# Tuning a nanobody against a BolA family protein

The target is a BolA family transcriptional regulator from Alphaproteobacteria, possibly just one domain of it. The site spans helices, strands and a connecting loop. All structures and binding outcomes here are computational estimates, and none has been measured.

Target sequence: MTVKKNIEKKLNNQLQPTLLEVIDESALHAGHAHSRPEGETHFRVRVASSAFNDISRIAAHRMVHDIIKDELSGPIHALSLETIKP

Starting nanobody: QVQLVESGGGLVQPGGSLRLSCAASGFTSSIKTMAWFRQAPGKEREGVSWLSGKGGTTTYVDSVKDRFTISRHNANNTVYLQMNMLKPEDTAIYYCAATALITADYDEELFEYWGQGTQVTVSS

Predicted structure:
């Protein structure tokens, strides 16, 4: 299963989001496209969930980081994350 | 338990250059993102540039793109901001900030550690 699909699966299971966008932006970060790198290293994630109600934005970001910690400690080099209250 | 110390600020003429440094000490192994923010007189503090993740991803706000460069020394605990082609509107207190999050967001709420700031003044 790809890193993208793992992220989607974990976030859907844990947050039951009303919006989930997981975009692999690895090609936008230059020279790796030609060398056939690992890929799936730079992600943009937008997630809307009622789980973010009544908590701070940094707490919502920590919640997402905890859910996908394996991916963040492994293949992901950079994450742009937007946590949205429905 | 992380301390950030900025240096390199000063007075410079329009079109000139300055290099800011931010040295981190303490439990720095937890830091995943370091960033520069600035606050101009009478304005809210805004993000300027970020360096995040183990690949060292860099991000810039549009107003400084192609003029400012964020970088890190191989020692991992010092981040630099090279500021070229400086304009009077770049006058501000520049702050170094750090967080344990892997993020490229400009929201200061996400940053846990802050330096005291260093003044940059661009004036003839």
């Amino acid at each position: 299963m790809t890193v993208k699909k793992n992220i989607e699966k974990k976030l859907n299971n844990q947050l039951q989001p009303t919006l989930l966008e997981v975009i692999d932006e690895s090609a936008l970060h230059a020279g790796h496209a030609h060398s056939r790198p690992e890929g799936e290293t730079h992600f943009r994630v937008r997630v809307a969930s009622s789980a973010f109600n009544d908590i701070s934005r940094i707490a919502a970001h920590r919640m997402v980081h905890d859910i996908i910690k394996d991916e963040l400690s492994g293949p992901i080099h950079a994450l742009s994350l937007e946590t949205i209250k429905p | 338990q992380v301390q950030l110390v900025e240096s390199g600020g000063g007075l410079v003429q329009p079109g000139g250059s300055l290099r800011l440094s931010c040295a981190a000490s303490g439990f720095t192994s937890s830091i995943k993102t370091m960033a520069w923010f600035r606050q101009a007189p009478g304005k809210e503090r805004e993000g300027v540039s970020w360096l995040s993740g183990k690949g060292g991803t860099t991000t810039y706000v549009d107003s400084v793109k192609d003029r400012f460069t964020i970088s890190r020394h191989n020692a991992n605990n010092t981040v630099y901001l090279q500021m070229n082609m400086l304009k009077p509107e770049d006058t501000a207190i520049y702050y170094c900030a750090a967080t344990a999050l892997i993020t490229a967001d400009y929201d200061e709420e996400l940053f846990e550690y802050w330096g005291q700031g260093t003044q940059v003044t661009v004036s003839s």

Numbering runs sequentially along each chain, without an antibody scheme. Each round modifies the parent sequence, meaning the best design so far. Swaps are always in the nanobody.

## Round 1: Gly55 to His, Ile102 to Leu, Asp107 to Tyr

Together, these swaps are predicted to strengthen binding. The starting nanobody has no reliable placement, but this version docks. In CDR2, His55 touches and hydrogen-bonds to target His77. In CDR3, Leu102 nestles against target Leu72, Ile76 and His77 while its backbone hydrogen-bonds to His65, and Tyr107 rests on target Arg57 and His61. No single swap can take the credit, and all three enter the parent sequence.

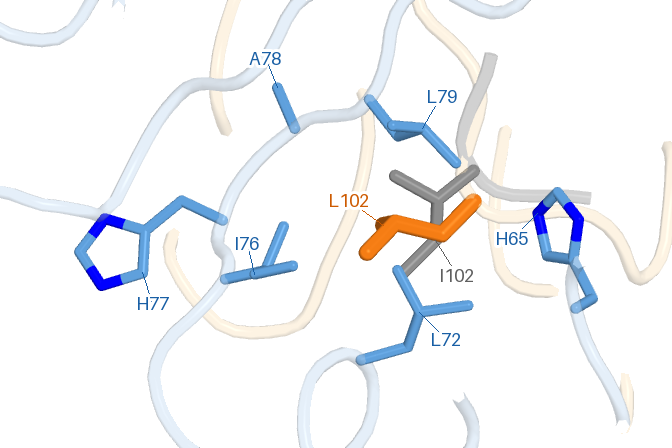
Ile102 to Leu near target His65, Leu72, Ile76 and His77, with the old side chain gray, the new one orange and target residues blue. The close-ups each come from a single predicted structure, whose polar contacts are dashed; the discussion ignores those that don't recur across predictions.

## Round 2: Leu110 to Phe

Predicted affinity decreases. Leu110 in CDR3 lies against target Ile58 and His61, and Phe reaches Arg57 as well. Elsewhere, though, binder Leu102 loses target Ile76 and His77, and binder Asp105 sits less snugly on Ser80. The ring may be nudging the loop out of place, so Leu stays.

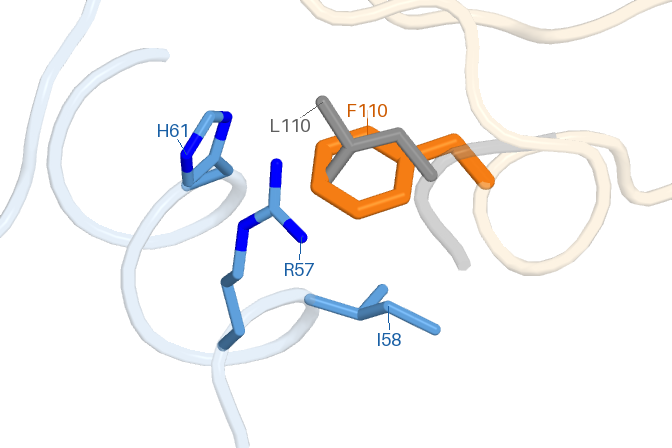
Leu110 to Phe beside target Arg57, Ile58 and His61.

## Round 3: Leu110 to Tyr

The modelled interaction gets weaker. Leucine's fit against target Ile58 and His61 gives way to an uncertain docking. With both Phe and Tyr rejected, this spot seems poorly shaped for an aromatic ring.

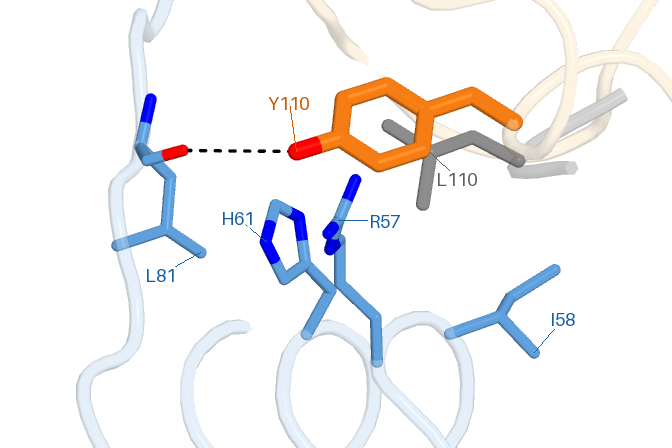
Leu110 to Tyr with target Arg57, Ile58, His61 and Leu81.

## Round 4: Leu101 to Pro, Glu112 to Asp

This CDR3 pair ranks far lower and is dropped. In the parent sequence, Leu101 leans on target Arg62 and His65, and Glu112 forms a salt bridge with Arg62. The variant has no dependable pose. Proline restricts the backbone and Asp has a shorter reach, so either could be responsible.

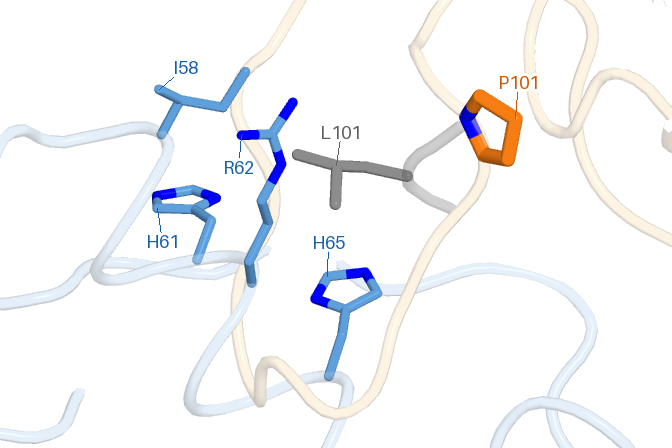
Leu101 to Pro, overlaid on the parent's pose, near target Ile58, His61, Arg62 and His65.

## Round 5: Glu109 to Pro

The swap is predicted to destabilize the complex. Glu109 in CDR3 lies along target Arg57 and pairs with its positive charge, whereas the Pro variant cannot be placed reliably. Losing the acid, stiffening the loop or both could explain this. Glu is kept.

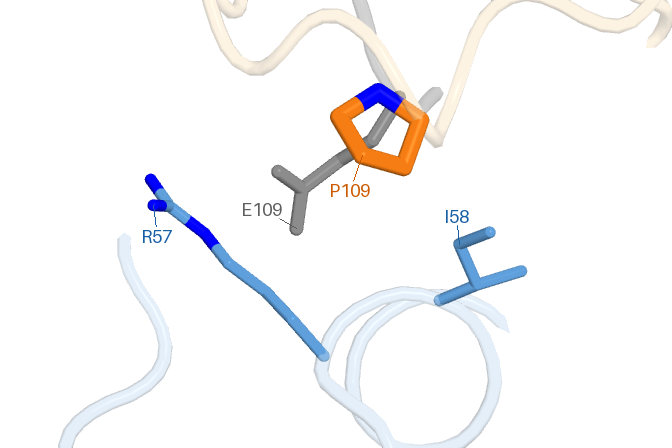
Glu109 to Pro next to target Arg57 and Ile58.

## Round 6: Lys54 to Arg

Predicted affinity is essentially unchanged. Lys54 in CDR2 only grazes target Ser73 and Gly74, while Arg hydrogen-bonds to their backbone. Meanwhile, binder Tyr107 loses touch with target His61. Hydrogen bonds at an exposed edge compete with water and may add little. The parent sequence retains Lys.

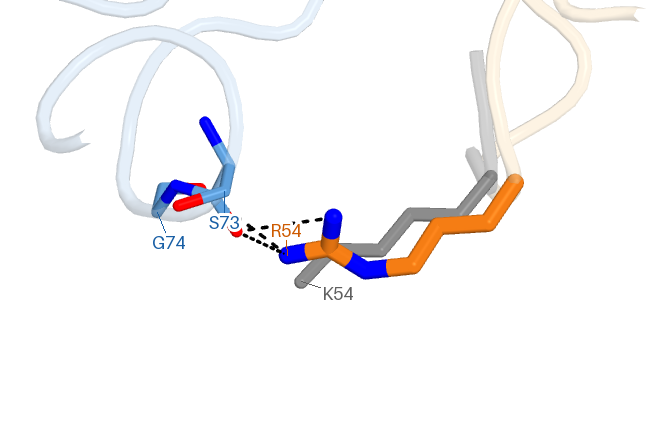
Lys54 to Arg by target Ser73 and Gly74.

## Round 7: Tyr106 to Phe, Tyr107 to Asp

The variant ranks about level with the parent sequence. Neither residue at 106 makes lasting target contact. At 107, a ring against target Arg57 and His61 is traded for a salt bridge to Arg57. Binder Leu101 and Ala104 pick up target His61 and Ser80 respectively, but binder Asp105 loses its hydrogen bond to the Leu81 backbone. Gains and losses plausibly cancel, and both tyrosines stay.

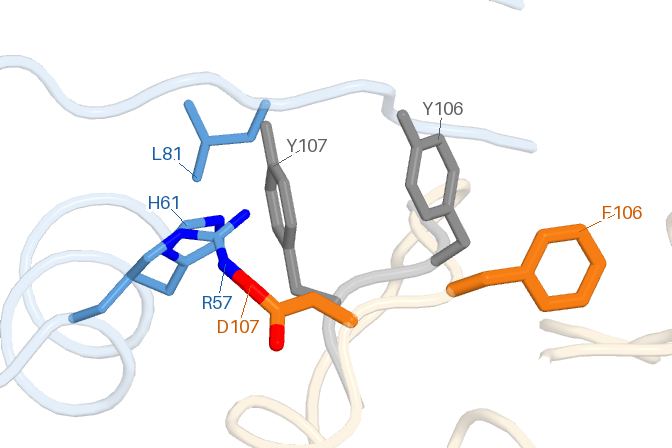
Tyr107 to Asp and Tyr106 to Phe with target Arg57, His61 and Leu81.

## Round 8: Asp105 to Leu

This swap is predicted to weaken binding. Asp105 in CDR3 sits against a target strand, hydrogen-bonding to Ser80 and the backbone of Leu81. A leucine side chain can make neither bond, which may be why the docking becomes uncertain. Asp remains.

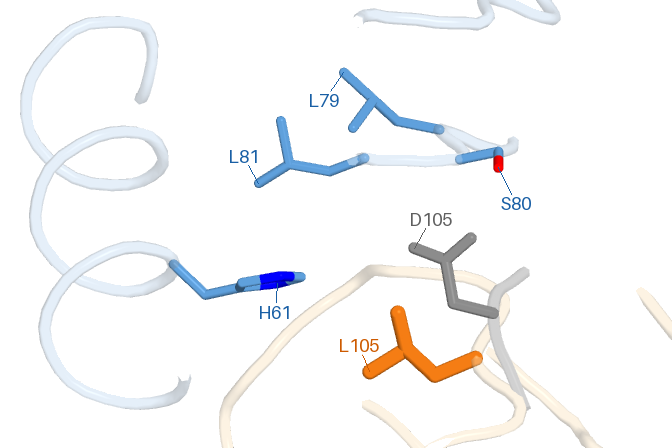
Asp105 to Leu near target His61, Leu79, Ser80 and Leu81.

## Round 9: Thr57 to Val, Leu102 to Ile

The modelled interaction stays about as strong. Thr57 in CDR2 only brushes target His42, His77 and Ala78, whereas the similarly shaped but nonpolar Val settles against His77. Ile102 keeps target Leu72 and the backbone bond to His65, but gives up Ile76 and His77. One swap may offset the other, and neither is adopted here.

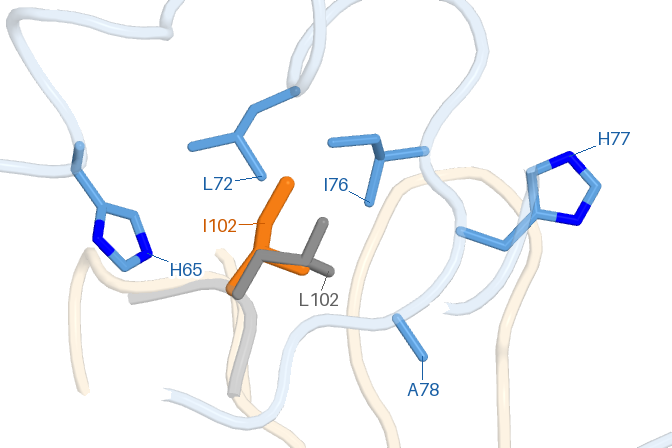
Leu102 to Ile among target His65, Leu72, Ile76 and His77.

## Round 10: Thr57 to Val, Leu110 to Ile

Predicted affinity increases. Val57 again meets target His77, and the contacts at 110 shift from target Ile58 and His61 to Arg57 and His61. Ile offers a different shape without extra bulk, which may suit this helix. Neither swap is tested alone, so the credit stays with the pair, and both join the parent sequence.

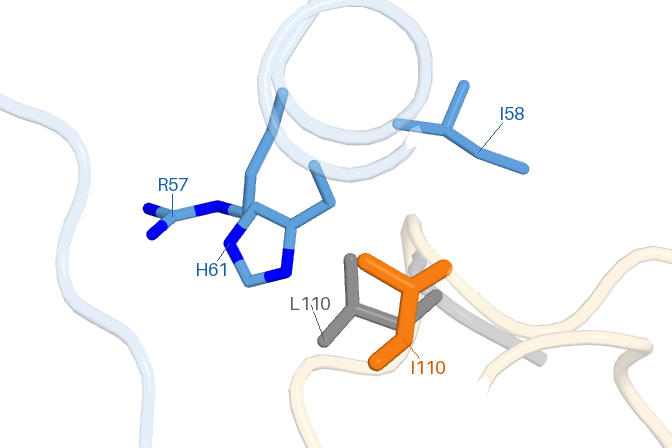
Leu110 to Ile against target Arg57, Ile58 and His61.

## Round 11: Leu102 to Met, Asp105 to Tyr, Ile110 to Met

The trio ranks lower and is set aside. Met102 exchanges target Ile76 for Leu72 and a backbone bond to His65. Met110 adds target Ile58, and binder Thr103 gains Leu79. However, Tyr105 makes no steady contact, binder Tyr107 loses target His61, and binder Glu112 loses Ile58. Losing the Asp105 hydrogen bonds is a reasonable suspect given round 8, though it isn't isolated.

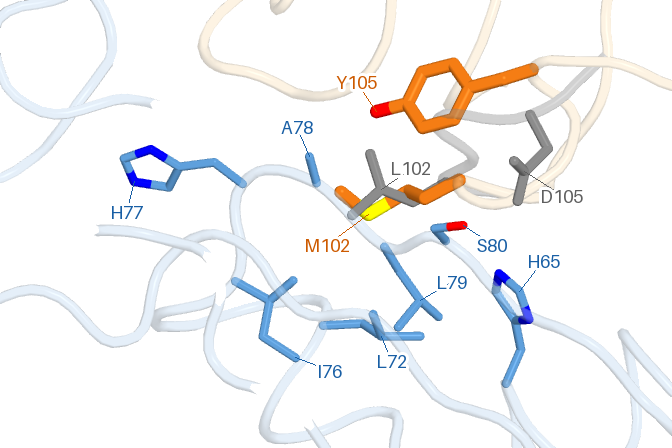
Leu102 to Met and Asp105 to Tyr with target His65, Leu72, Ile76 and Ser80.

## Round 12: Tyr107 to Phe, Ile110 to Gly

These swaps are predicted to destabilize the complex. Phe107 keeps target Arg57 and His61 and adds Ile58. Gly110 has no side chain to cover Arg57 and His61, and only skims Ile58. Binder Glu109 also loses its hold on Arg57, salt bridge included. Glycine may loosen this stretch, although Phe could contribute. The parent sequence stands.

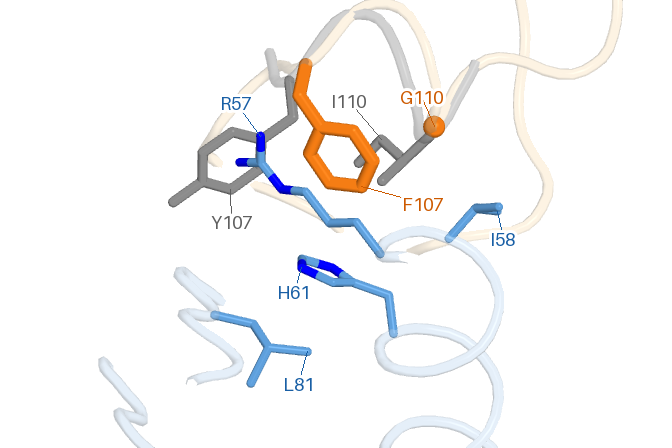
Tyr107 to Phe and Ile110 to Gly around target Arg57, Ile58 and His61.

## Round 13: Ile110 to Asn

Predicted affinity decreases sharply. Ile110 covers target Arg57 and His61, while the Asn variant has no trustworthy placement. Asn is roughly similar in size but polar, suggesting that this position needs a hydrophobic surface as well as a good fit. Ile stays.

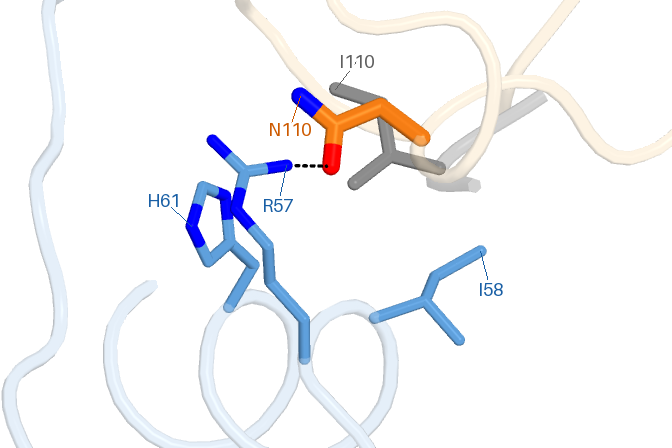
Ile110 to Asn facing target Arg57, Ile58 and His61.

## Round 14: Trp50 to His

The modelled interaction gets stronger. Neither Trp nor His at this CDR2 position touches the target consistently, so contacts don't explain the gain. A smaller ring might let the neighboring loops settle differently, but that is speculation. His50 goes into the parent sequence.

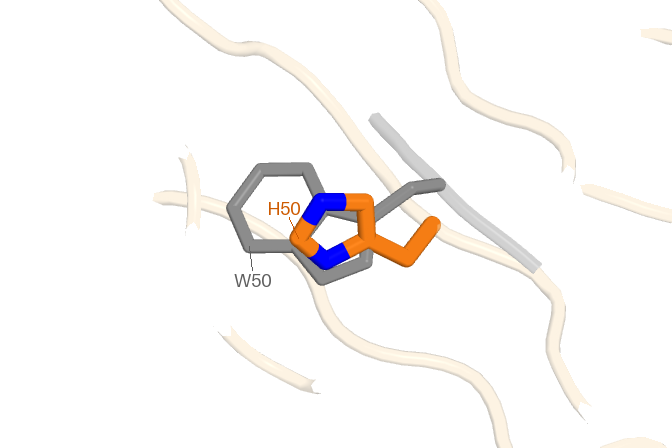
Trp50 to His, with no target residue close enough to be drawn.

## Round 15: Asp105 to Gln

This variant ranks far lower. Gln preserves the contact with target Ser80 and both hydrogen bonds, to Ser80 and the Leu81 backbone, so the contacts alone don't account for the drop. Aspartate's charge or short length may matter, which would also fit the Leu and Tyr results. Asp is retained.

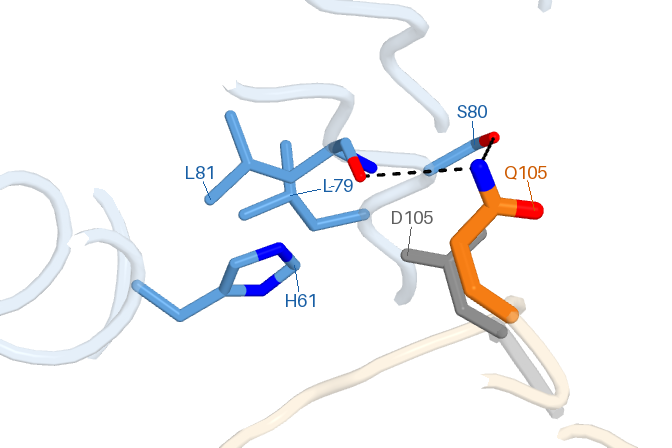
Asp105 to Gln beside target Leu79, Ser80 and Leu81.

## Round 16: Glu112 to Tyr

The swap is predicted to weaken binding substantially. Glu112 touches target Ile58 and forms a salt bridge with Arg62. Tyr touches both and hydrogen-bonds to Arg62, but it is uncharged, and binder Leu101 loses its own Arg62 contact. A neutral hydrogen bond appears to be a poor substitute for the charge pair, so Glu stays.

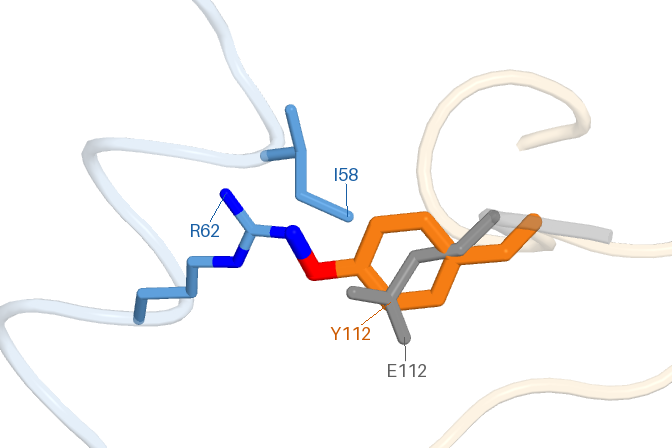
Glu112 to Tyr with target Ile58 and Arg62.

## Round 17: Ala104 to Thr

This swap is predicted to stabilize the complex. Ala104 in CDR3 already makes a backbone-to-backbone hydrogen bond with target Leu79. Thr keeps it and adds a side-chain bond to the same backbone, probably securing the loop along the strand. Binder Val57 gains target Ala78, while binder Leu102 loses a backbone bond to His65 and binder Ile110 loses a contact with Ile58. Thr104 is carried forward.

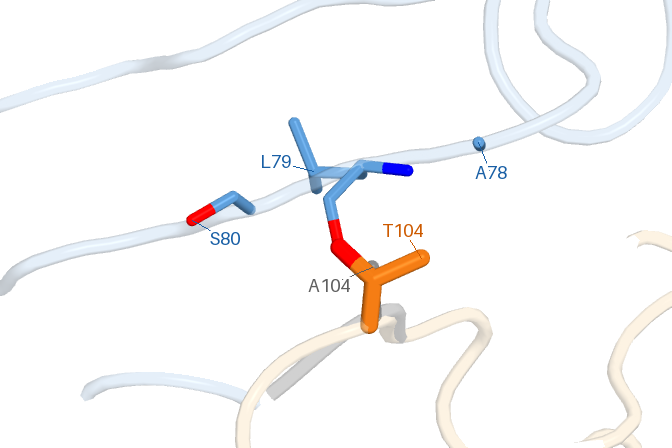
Ala104 to Thr alongside target Ala78, Leu79 and Ser80.

## Round 18: Leu101 to Tyr

The modelled interaction gets much weaker. Leu101 fits against target His61, Arg62 and His65. Tyr trades His61 for Ile58 and hydrogen-bonds to Arg62, while binder Glu112 loses its salt bridge to that arginine. As in round 16, a new hydrogen bond seems not to repay the lost charge pair. Leu is kept.

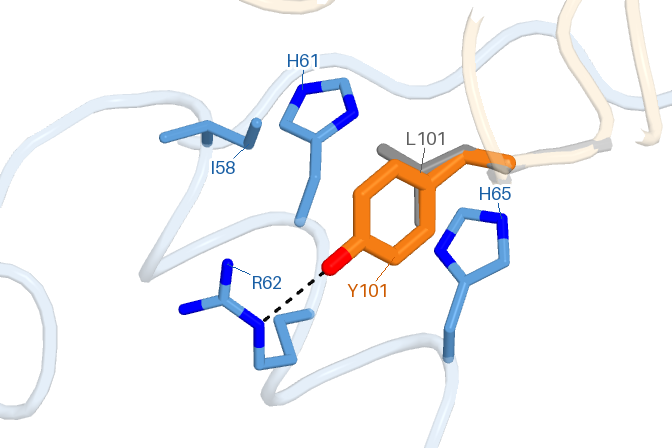
Leu101 to Tyr among target Ile58, His61, Arg62 and His65.

## What this target wants from a binder

The best design comes from round 17. It has a confidently modelled interface and ranks far higher than the start, carrying the swaps to His50, His55, Val57, Leu102, Thr104, Tyr107 and Ile110.

Final nanobody: QVQLVESGGGLVQPGGSLRLSCAASGFTSSIKTMAWFRQAPGKEREGVSHLSGKHGVTTYVDSVKDRFTISRHNANNTVYLQMNMLKPEDTAIYYCAATALLTTDYYEEIFEYWGQGTQVTVSS

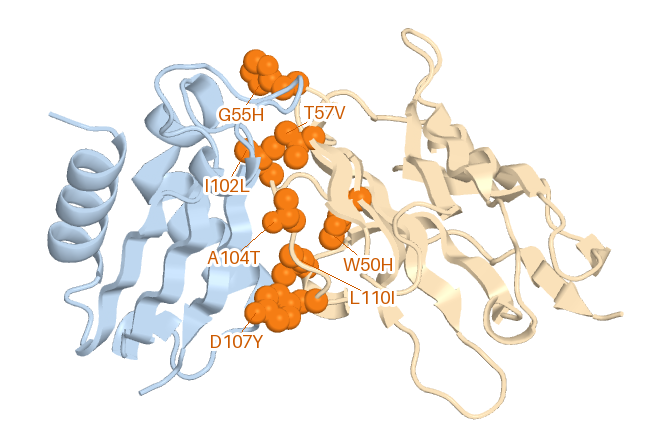
The final complex, with the target pale blue, the nanobody pale orange and side chains that differ from the start as orange spheres.

CDR3 carries most of the interface. Along the target helix, the predictions favor acids paired with arginines: binder Glu109 with Arg57, and Glu112 with Arg62. They also favor medium-sized aliphatic side chains, with binder Leu101 against His61, Arg62 and His65, and Ile110 against Arg57 and His61. Binder Tyr107 covers those last two as well, although its position seems more tolerant.

On the target strand, the predictions favor short polar residues: binder Thr104 bonding to the Leu79 backbone, and Asp105 to Ser80 and the Leu81 backbone. At the target loop, binder Leu102 meets Ile76, while His55 and Val57 meet His77, though these three were only introduced in combinations. Binder His50 helps the prediction without steady contact.

The predictions argue against aromatics at 101, 110 or 112, Asn at 110, Pro at 109 and the tested replacements for Asp105. Extra contacts are a poor guide on their own, especially when they come at the cost of a salt bridge.